The target is the archaeal ribonuclease VapC.

Target sequence: MASRYLLDASALYPLVLRLRENILAYTGLFAALDLTVYEVGNVIWKEYRRGRVRDPLVVARLFQEILGNVQVLRLQAHLREVVELATSENLTFYDASYLYAARAHGMKLVTEDNDLQRFPESISIEQLLRELELQV

Starting minibinder sequence: NEEGHDPMLLIRRRVAAKLYLLFKQKIKSLKKKGVKSKKDKKDLKYYQRKLAQSIESLKEVKAELGETESVEEFIEKSVKLAQ

Computed backbone of the complex, before any changes:
Amino acid sequence: MASRYLLDASALYPLVLRLRENILAYTGLFAALDLTVYEVGNVIWKEYRRGRVRDPLVVARLFQEILGNVQVLRLQAHLREVVELATSENLTFYDASYLYAARAHGMKLVTEDNDLQRFPESISIEQLLRELELQV
Amino acid sequence: NEEGHDPMLLIRRRVAAKLYLLFKQKIKSLKKKGVKSKKDKKDLKYYQRKLAQSIESLKEVKAELGETESVEEFIEKSVKLAQ
Repeated sequence: MASRYLLDASALYPLVLRLRENILAYTGLFAALDLTVYEVGNVIWKEYRRGRVRDPLVVARLFQEILGNVQVLRLQAHLREVVELATSENLTFYDASYLYAARAHGMKLVTEDNDLQRFPESISIEQLLRELELQV
Repeated sequence: NEEGHDPMLLIRRRVAAKLYLLFKQKIKSLKKKGVKSKKDKKDLKYYQRKLAQSIESLKEVKAELGETESVEEFIEKSVKLAQ
């Protein structure tokens, strides 16, 4: 099964909380970047600092297990192209990495980030759930 | 008893239990077909690794919950919760 949806951390983190173990029925359709690991780690750390996560290690193990079951894409050979996209579209390098990867692999980008939502490749979590027939 | 525990620990339990079921069934199906090709051997090794990871995760959850039954009994109960 080929991955069809590239998720950034703004999509992956709440999607795991919402779907819990049921997310495993769909992980074959999902991809992430190696960057996504760092972003999720930072979300867990921030949520811990804000008092929303009591045991960040429990949460980290959960996301480690989920990410171990999605395709992870790497962009190391495409630094120039990602920088070019970032500068031309006025995106951070990190946002441009997601947009570039989605385009290069013909995937929809699942994101809640406003700066990315203006692109035709981008869909929200609610649109993803509708496409998966989980919220009809 | 899961009452009073971190909700994330309970999600982790159910995720690990679903992974256990998935890879246990993949191993069973592959062995029934017969492990013959290079691809079959590579797939078996991968499934066995994933199964072992799910068991280790369930052992960790069992310890955090303070459950005293056998690992086998805990896995069986966890699978029922995830279904």

All structures and effects here are computed: a prediction, not an assay, decides each outcome.

True or false: would V15R/K50Y/S57R cost the binder some of its predicted binding to VapC? True, and the loss is large, so the starting design remains the current lead. The binder's V15, on helix 1, sits against target E21, L62 and I66, while its K50 and S57, on helix 2, hydrogen-bond to the target's G68 backbone and E65 respectively. The mutant cannot be placed reliably. A long, charged arginine probably suits the greasy L62 and I66 poorly, but any of the three mutations could contribute.

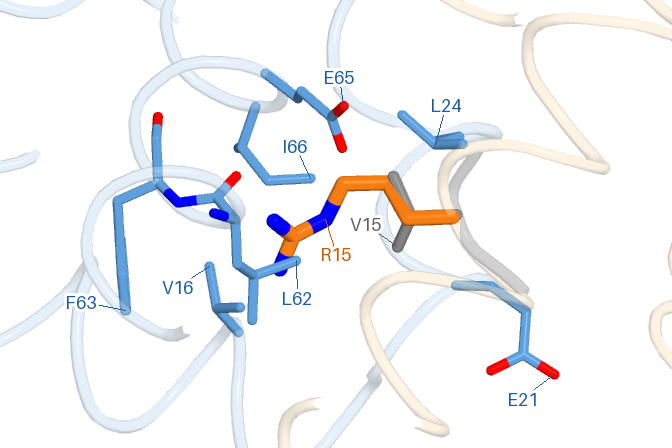
V15R, laid onto the starting design's pose, with the old side chain gray, the new one orange and target residues including E21, L62 and I66 blue. Each close-up shows one of several predicted models, with close polar atoms joined by dashes; only those that persist from model to model count as bonds in the text.

Does V15W undermine what the current lead is modelled to do well against the target? Yes, predicted binding falls sharply, and valine stays. The snug contact with target E21, L62 and I66 gives way to an uncertain binding mode. Tryptophan is hydrophobic too, so the likely problem is size: this site seems to have room only for a compact side chain.

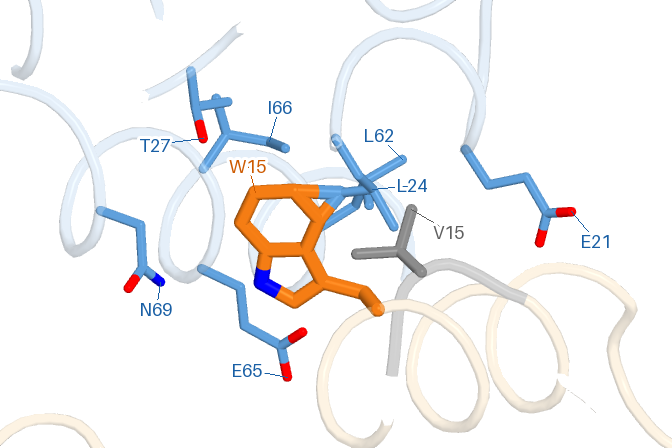
V15W among target residues E21, L24, L62, E65 and I66.

Could I11L boost the binder's affinity for the target? Yes, predicted binding improves, and this mutant becomes the current lead. On binder helix 1, isoleucine and leucine both lie against target R20 and L62, so the contacts alone do not explain the gain. Leucine branches farther from the backbone and generally favors helices more, which may improve the fit.

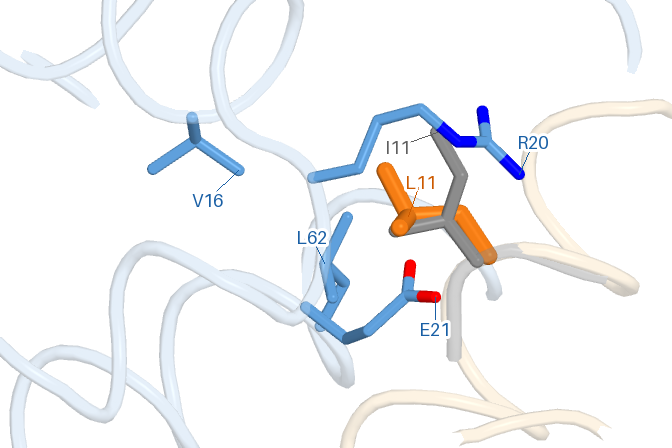
I11L with target residues V16, R20, E21 and L62.

Does the R14H mutant retain, exceed or fall short of the current lead's predicted binding? It falls short and is set aside. The binder's R14, on helix 1, lies near the like-charged target R20 but forms a salt bridge with target E21. Histidine still touches E21, without the bridge. That ion pair appears to be worth more than relief from the nearby positive charge.

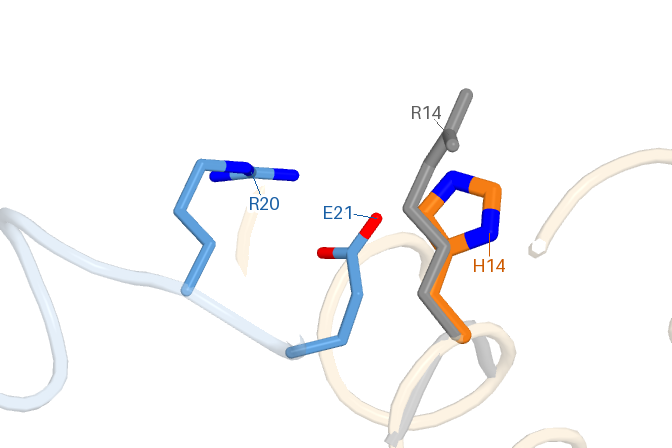
R14H beside target residues R20 and E21.

Were the binder to carry R12M, how would it fare relative to the current lead? It is predicted to fare worse, so R12 stays. This helix 1 arginine rests against target R61 and L62, despite sharing R61's charge. Methionine removes that repulsion and trades L62 for target V58, while binder L19 picks up target E65. These mixed changes offer no clear explanation for the loss.

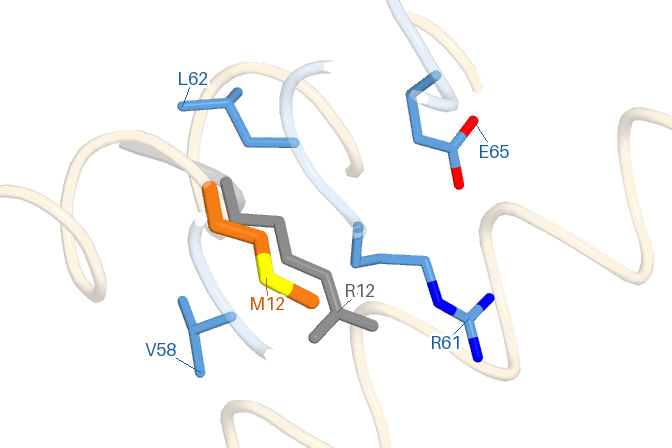
R12M with target residues V58, R61, L62 and E65.

Does L9I hurt or help predicted binding? Neither, and the current lead keeps L9. Either side chain at this helix 1 position leans on target V58, and in the mutant binder R12 also reaches V58. The contact seems to accept either branching pattern in a hydrophobic residue of this size.

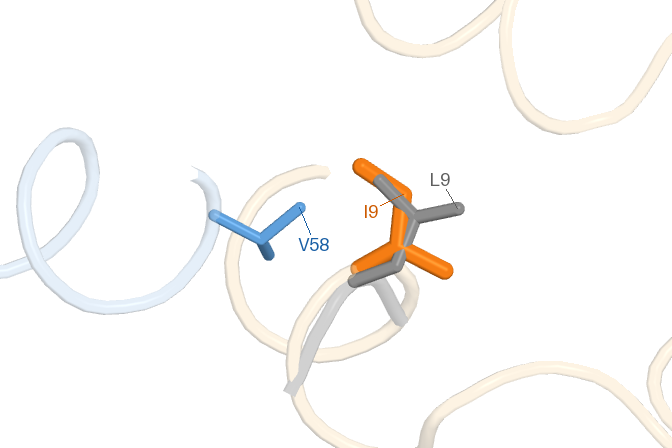
L9I next to target residue V58.

True or false: would K18N cost the binder some predicted binding? True, and the mutation is dropped. From helix 1, binder K18 lies along target E21 and hydrogen-bonds to target N22. The shorter asparagine only grazes target E21 and L24, so lost reach is a plausible cause. New contacts from binder V15 to target L24 and from binder L19 to target E65 do not make up the difference.

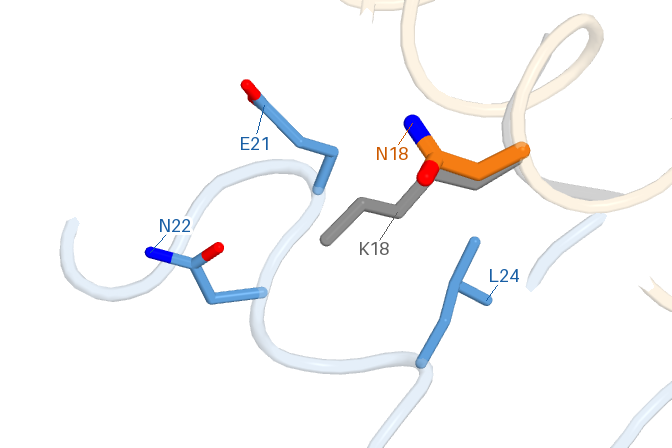
K18N with target residues E21, N22 and L24.

Does G4A/H5Y/Q53R undermine the current lead's hold on the target? Yes, it weakens the predicted hold, and none of the three is kept. Binder loop positions 4 and 5 only brush target R54, before and after. On helix 2, binder Q53 skims target R61, whereas the arginine finds no lasting partner. Binder R12 also slips off target L62. These modest shifts do not single out a culprit.

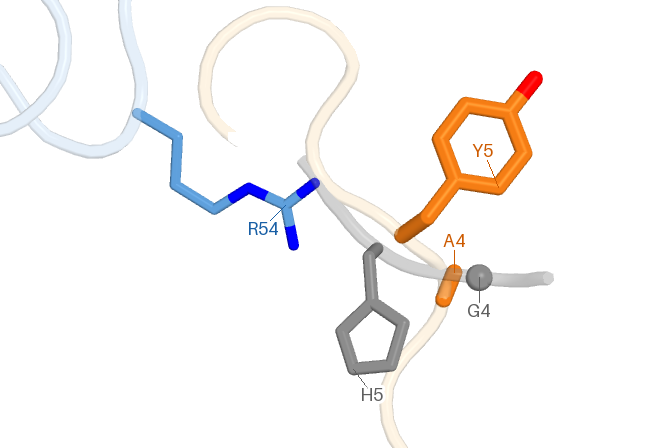
G4A and H5Y near target residue R54.

Could A16V strengthen binding to the target? Yes, it is predicted to, and it joins I11L in the current lead. The binder's A16, on helix 1, hardly reaches target E65, while valine settles against it. Binder R12 also comes to rest on E65, and binder E64 gains a salt bridge with target R61. The extra methyl groups probably fill a small gap, since even a glutamate has a carbon stem to pack against.

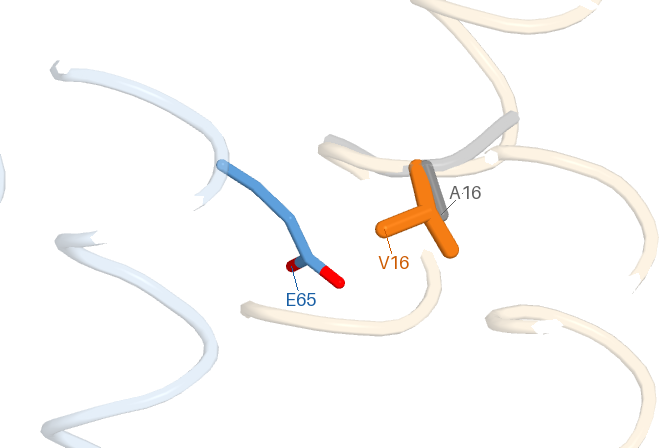
A16V beside target residue E65.

Does the R12P mutant match, exceed or fall short of the current lead in predicted binding? It falls short, and the arginine stays. In the current lead, binder R12 contacts target R61, L62 and E65 and forms a salt bridge with E65. Proline touches target V58, R61 and L62 but cannot make the bridge. Binder L11, V15 and L19 gain contacts, while binder M8 loses target V59. The missing ion pair and proline's tendency to distort a helix may both matter.

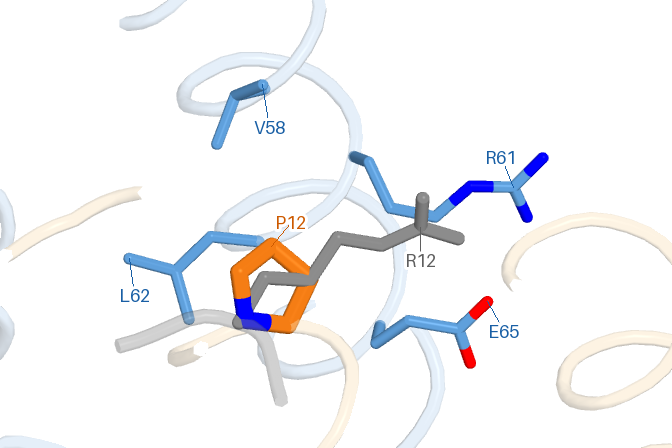
R12P with target residues V58, R61, L62 and E65.

Were the binder to carry D6A, how would it compare with the current lead? It is expected to bind less well, so D6 is retained. This binder loop aspartate lies against target R54, whereas alanine makes no persistent contact. Binder R12 also shifts its packing from target E65 to V58. An acidic side chain plausibly suits the neighboring arginine, although no salt bridge is modelled between them.

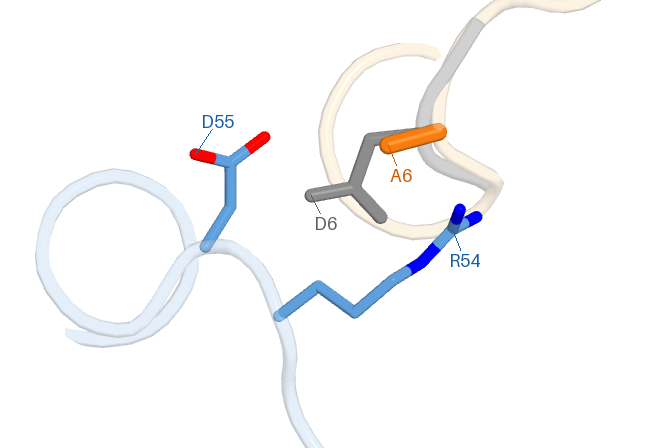
D6A near target residues R54 and D55.

Does L11E/K18N/L81R hurt or help the binder? It hurts predicted binding badly, and the current lead stands. Beforehand, binder L11 contacts target R20 and L62, binder K18 engages target E21, N22 and L24, and binder L81, on helix 3, just brushes E21. The mutant has no dependable placement. K18N is already unfavorable alone in an earlier lead, and a charge beside target L62 may add to the damage, though the shares cannot be separated.

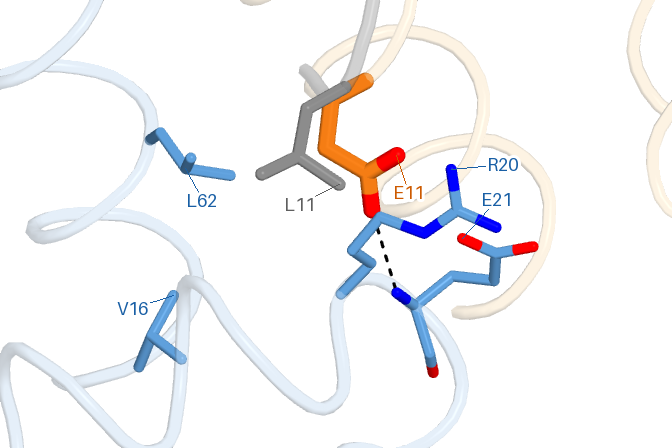
L11E with target residues V16, R20, E21 and L62.

True or false: would M8F cost the binder some of its binding? False; predicted binding is retained, though the mutation is not carried forward. Binder M8, on helix 1, nestles against target L17 and V59. Phenylalanine keeps both and adds target V53. This hydrophobic patch apparently has room for a ring, but the extra contact brings no clear benefit.

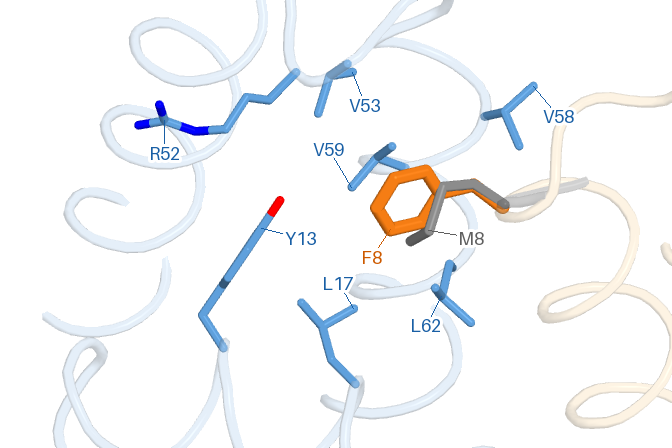
M8F among target residues including L17, V53 and V59.

Does L22I/E64D/A82L undermine what the current lead already does well? No, it improves predicted binding, and all three mutations enter the current lead. On binder helix 1, I22 reaches target L24, where leucine has no stable contact. On helix 3, L82 rests against target E21, which alanine scarcely meets. On helix 2, D64 gives up the salt bridge to target R61 and only grazes target V58. Binder R12 also stops packing against target E65, and binder K18 loses its hydrogen bond to target N22. The new packing may outweigh these losses, but no single mutation can be credited.

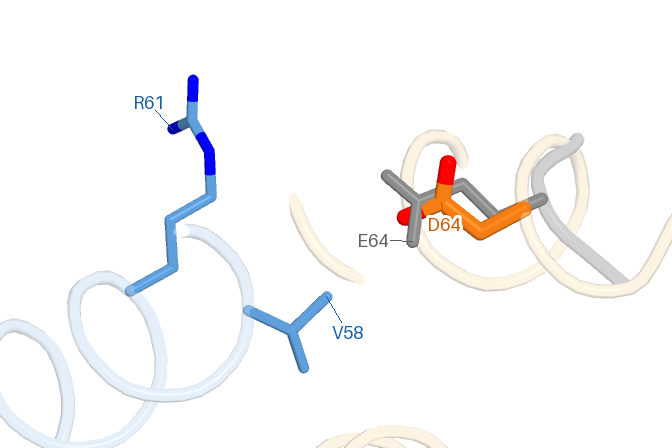
E64D with target residues V58 and R61.

Could L11A/L19R/Y46K raise the binder's affinity? No, predicted affinity drops steeply, and the mutant is discarded. In the current lead, binder L11 covers target R20 and L62, L19 on the same helix meets target L24, and Y46 on helix 2 lightly touches target G68. No trustworthy arrangement emerges for the mutant. Shrinking one leucine and replacing another with a charge probably strips helix 1 of hydrophobic packing, although neither change is tested alone.

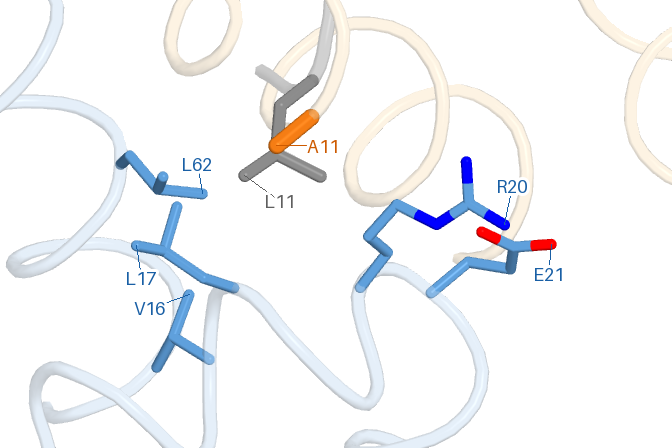
L11A with target residues V16, L17, R20, E21 and L62.

Does D6Q/L9V/V16E retain, exceed or fall short of the current lead's computed binding? It falls far short and is not kept. Binder Q6 loses the loop's contact with target R54, while V9 still meets target V58. Binder E16 presses a negative charge against target E65. Binder R12 loses both its salt bridge to E65 and its contact with target L62, and binder K50 abandons the target's G68 backbone to pair with E65. Repulsion at position 16 is a likely contributor, as is the loss of D6.

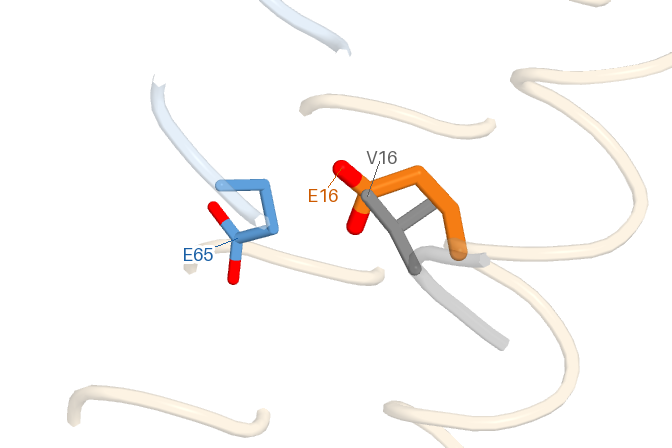
V16E beside target residue E65.

Were the binder to carry V16A/Y46I/L82Q, how would it fare against the target? Worse than the current lead, by prediction, so nothing is carried forward. Binder A16 and Q82 only skim target E65 and E21 respectively, where valine and leucine sit firmly. Binder I46 loses a faint contact with target G68, and binder I22 comes off target L24. The result agrees with the earlier gain from A16V, though the other mutations may share the blame.

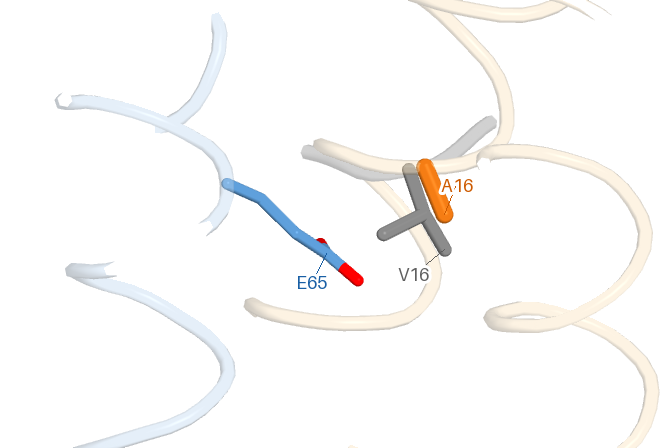
V16A beside target residue E65.

Does M8Y hurt or help binding to the target? Neither: predicted binding stays about level, and M8 remains. Tyrosine preserves the contacts with target L17 and V59, adds target V53 and hydrogen-bonds to target Y13, while binder R12 regains packing against target E65. As with phenylalanine, more contacts bring no clear advantage, perhaps because methionine already supplies the hydrophobic cover that matters.

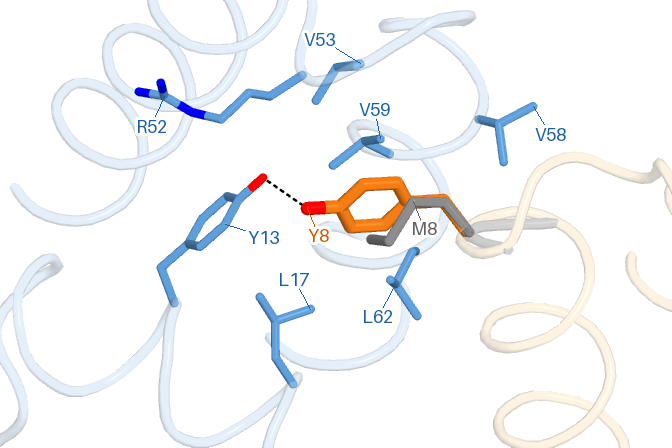
M8Y among target residues including Y13, L17, V53 and V59.

The best design overall carries I11L/A16V/L22I/E64D/A82L. Its interface is modelled with confidence, and it is predicted to bind far better than the starting design.

Final sequence: NEEGHDPMLLLRRRVVAKLYLIFKQKIKSLKKKGVKSKKDKKDLKYYQRKLAQSIESLKEVKADLGETESVEEFIEKSVKLLQ

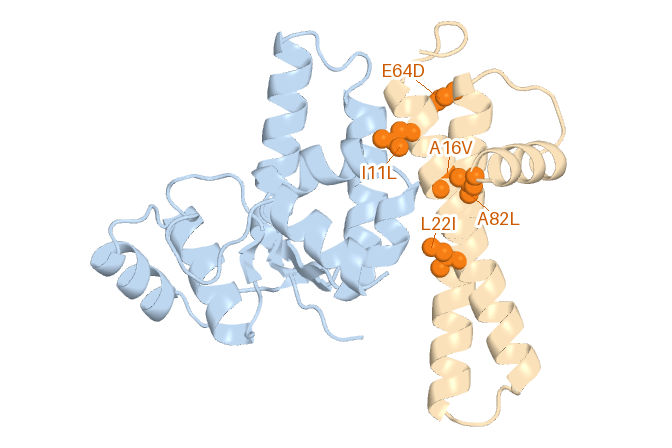
The final complex, with the target pale blue, the binder pale orange and the side chains that differ from the start as orange spheres.

Against VapC, the predictions favor a binder whose helix 1 presents well-sized hydrophobic side chains: leucine at 11 against target R20 and L62, a compact valine at 15 against target L62 and I66, and valine at 16 against target E65. Binder position 8 accepts methionine or an aromatic ring, and position 9 leucine or isoleucine. Binder L19 and I22 on target L24, and L82 on target E21, extend this surface, though their support comes only from combined mutations.

Around that core, the predictions favor keeping the binder's charged residues: D6 by target R54, R12 paired with target E65, R14 paired with target E21, and a long K18 reaching target E21 and L24. Binder helix 2 adds polar links from K50, S57 and E60 to target G68, E65 and R61 respectively, none tested alone. The predictions disfavor bulk at binder position 15 and the shorter, uncharged replacements tried at 6, 12, 14 and 18. With less certainty, they also argue against a very small residue at 11 and against charge at 11, 15, 16 or 19.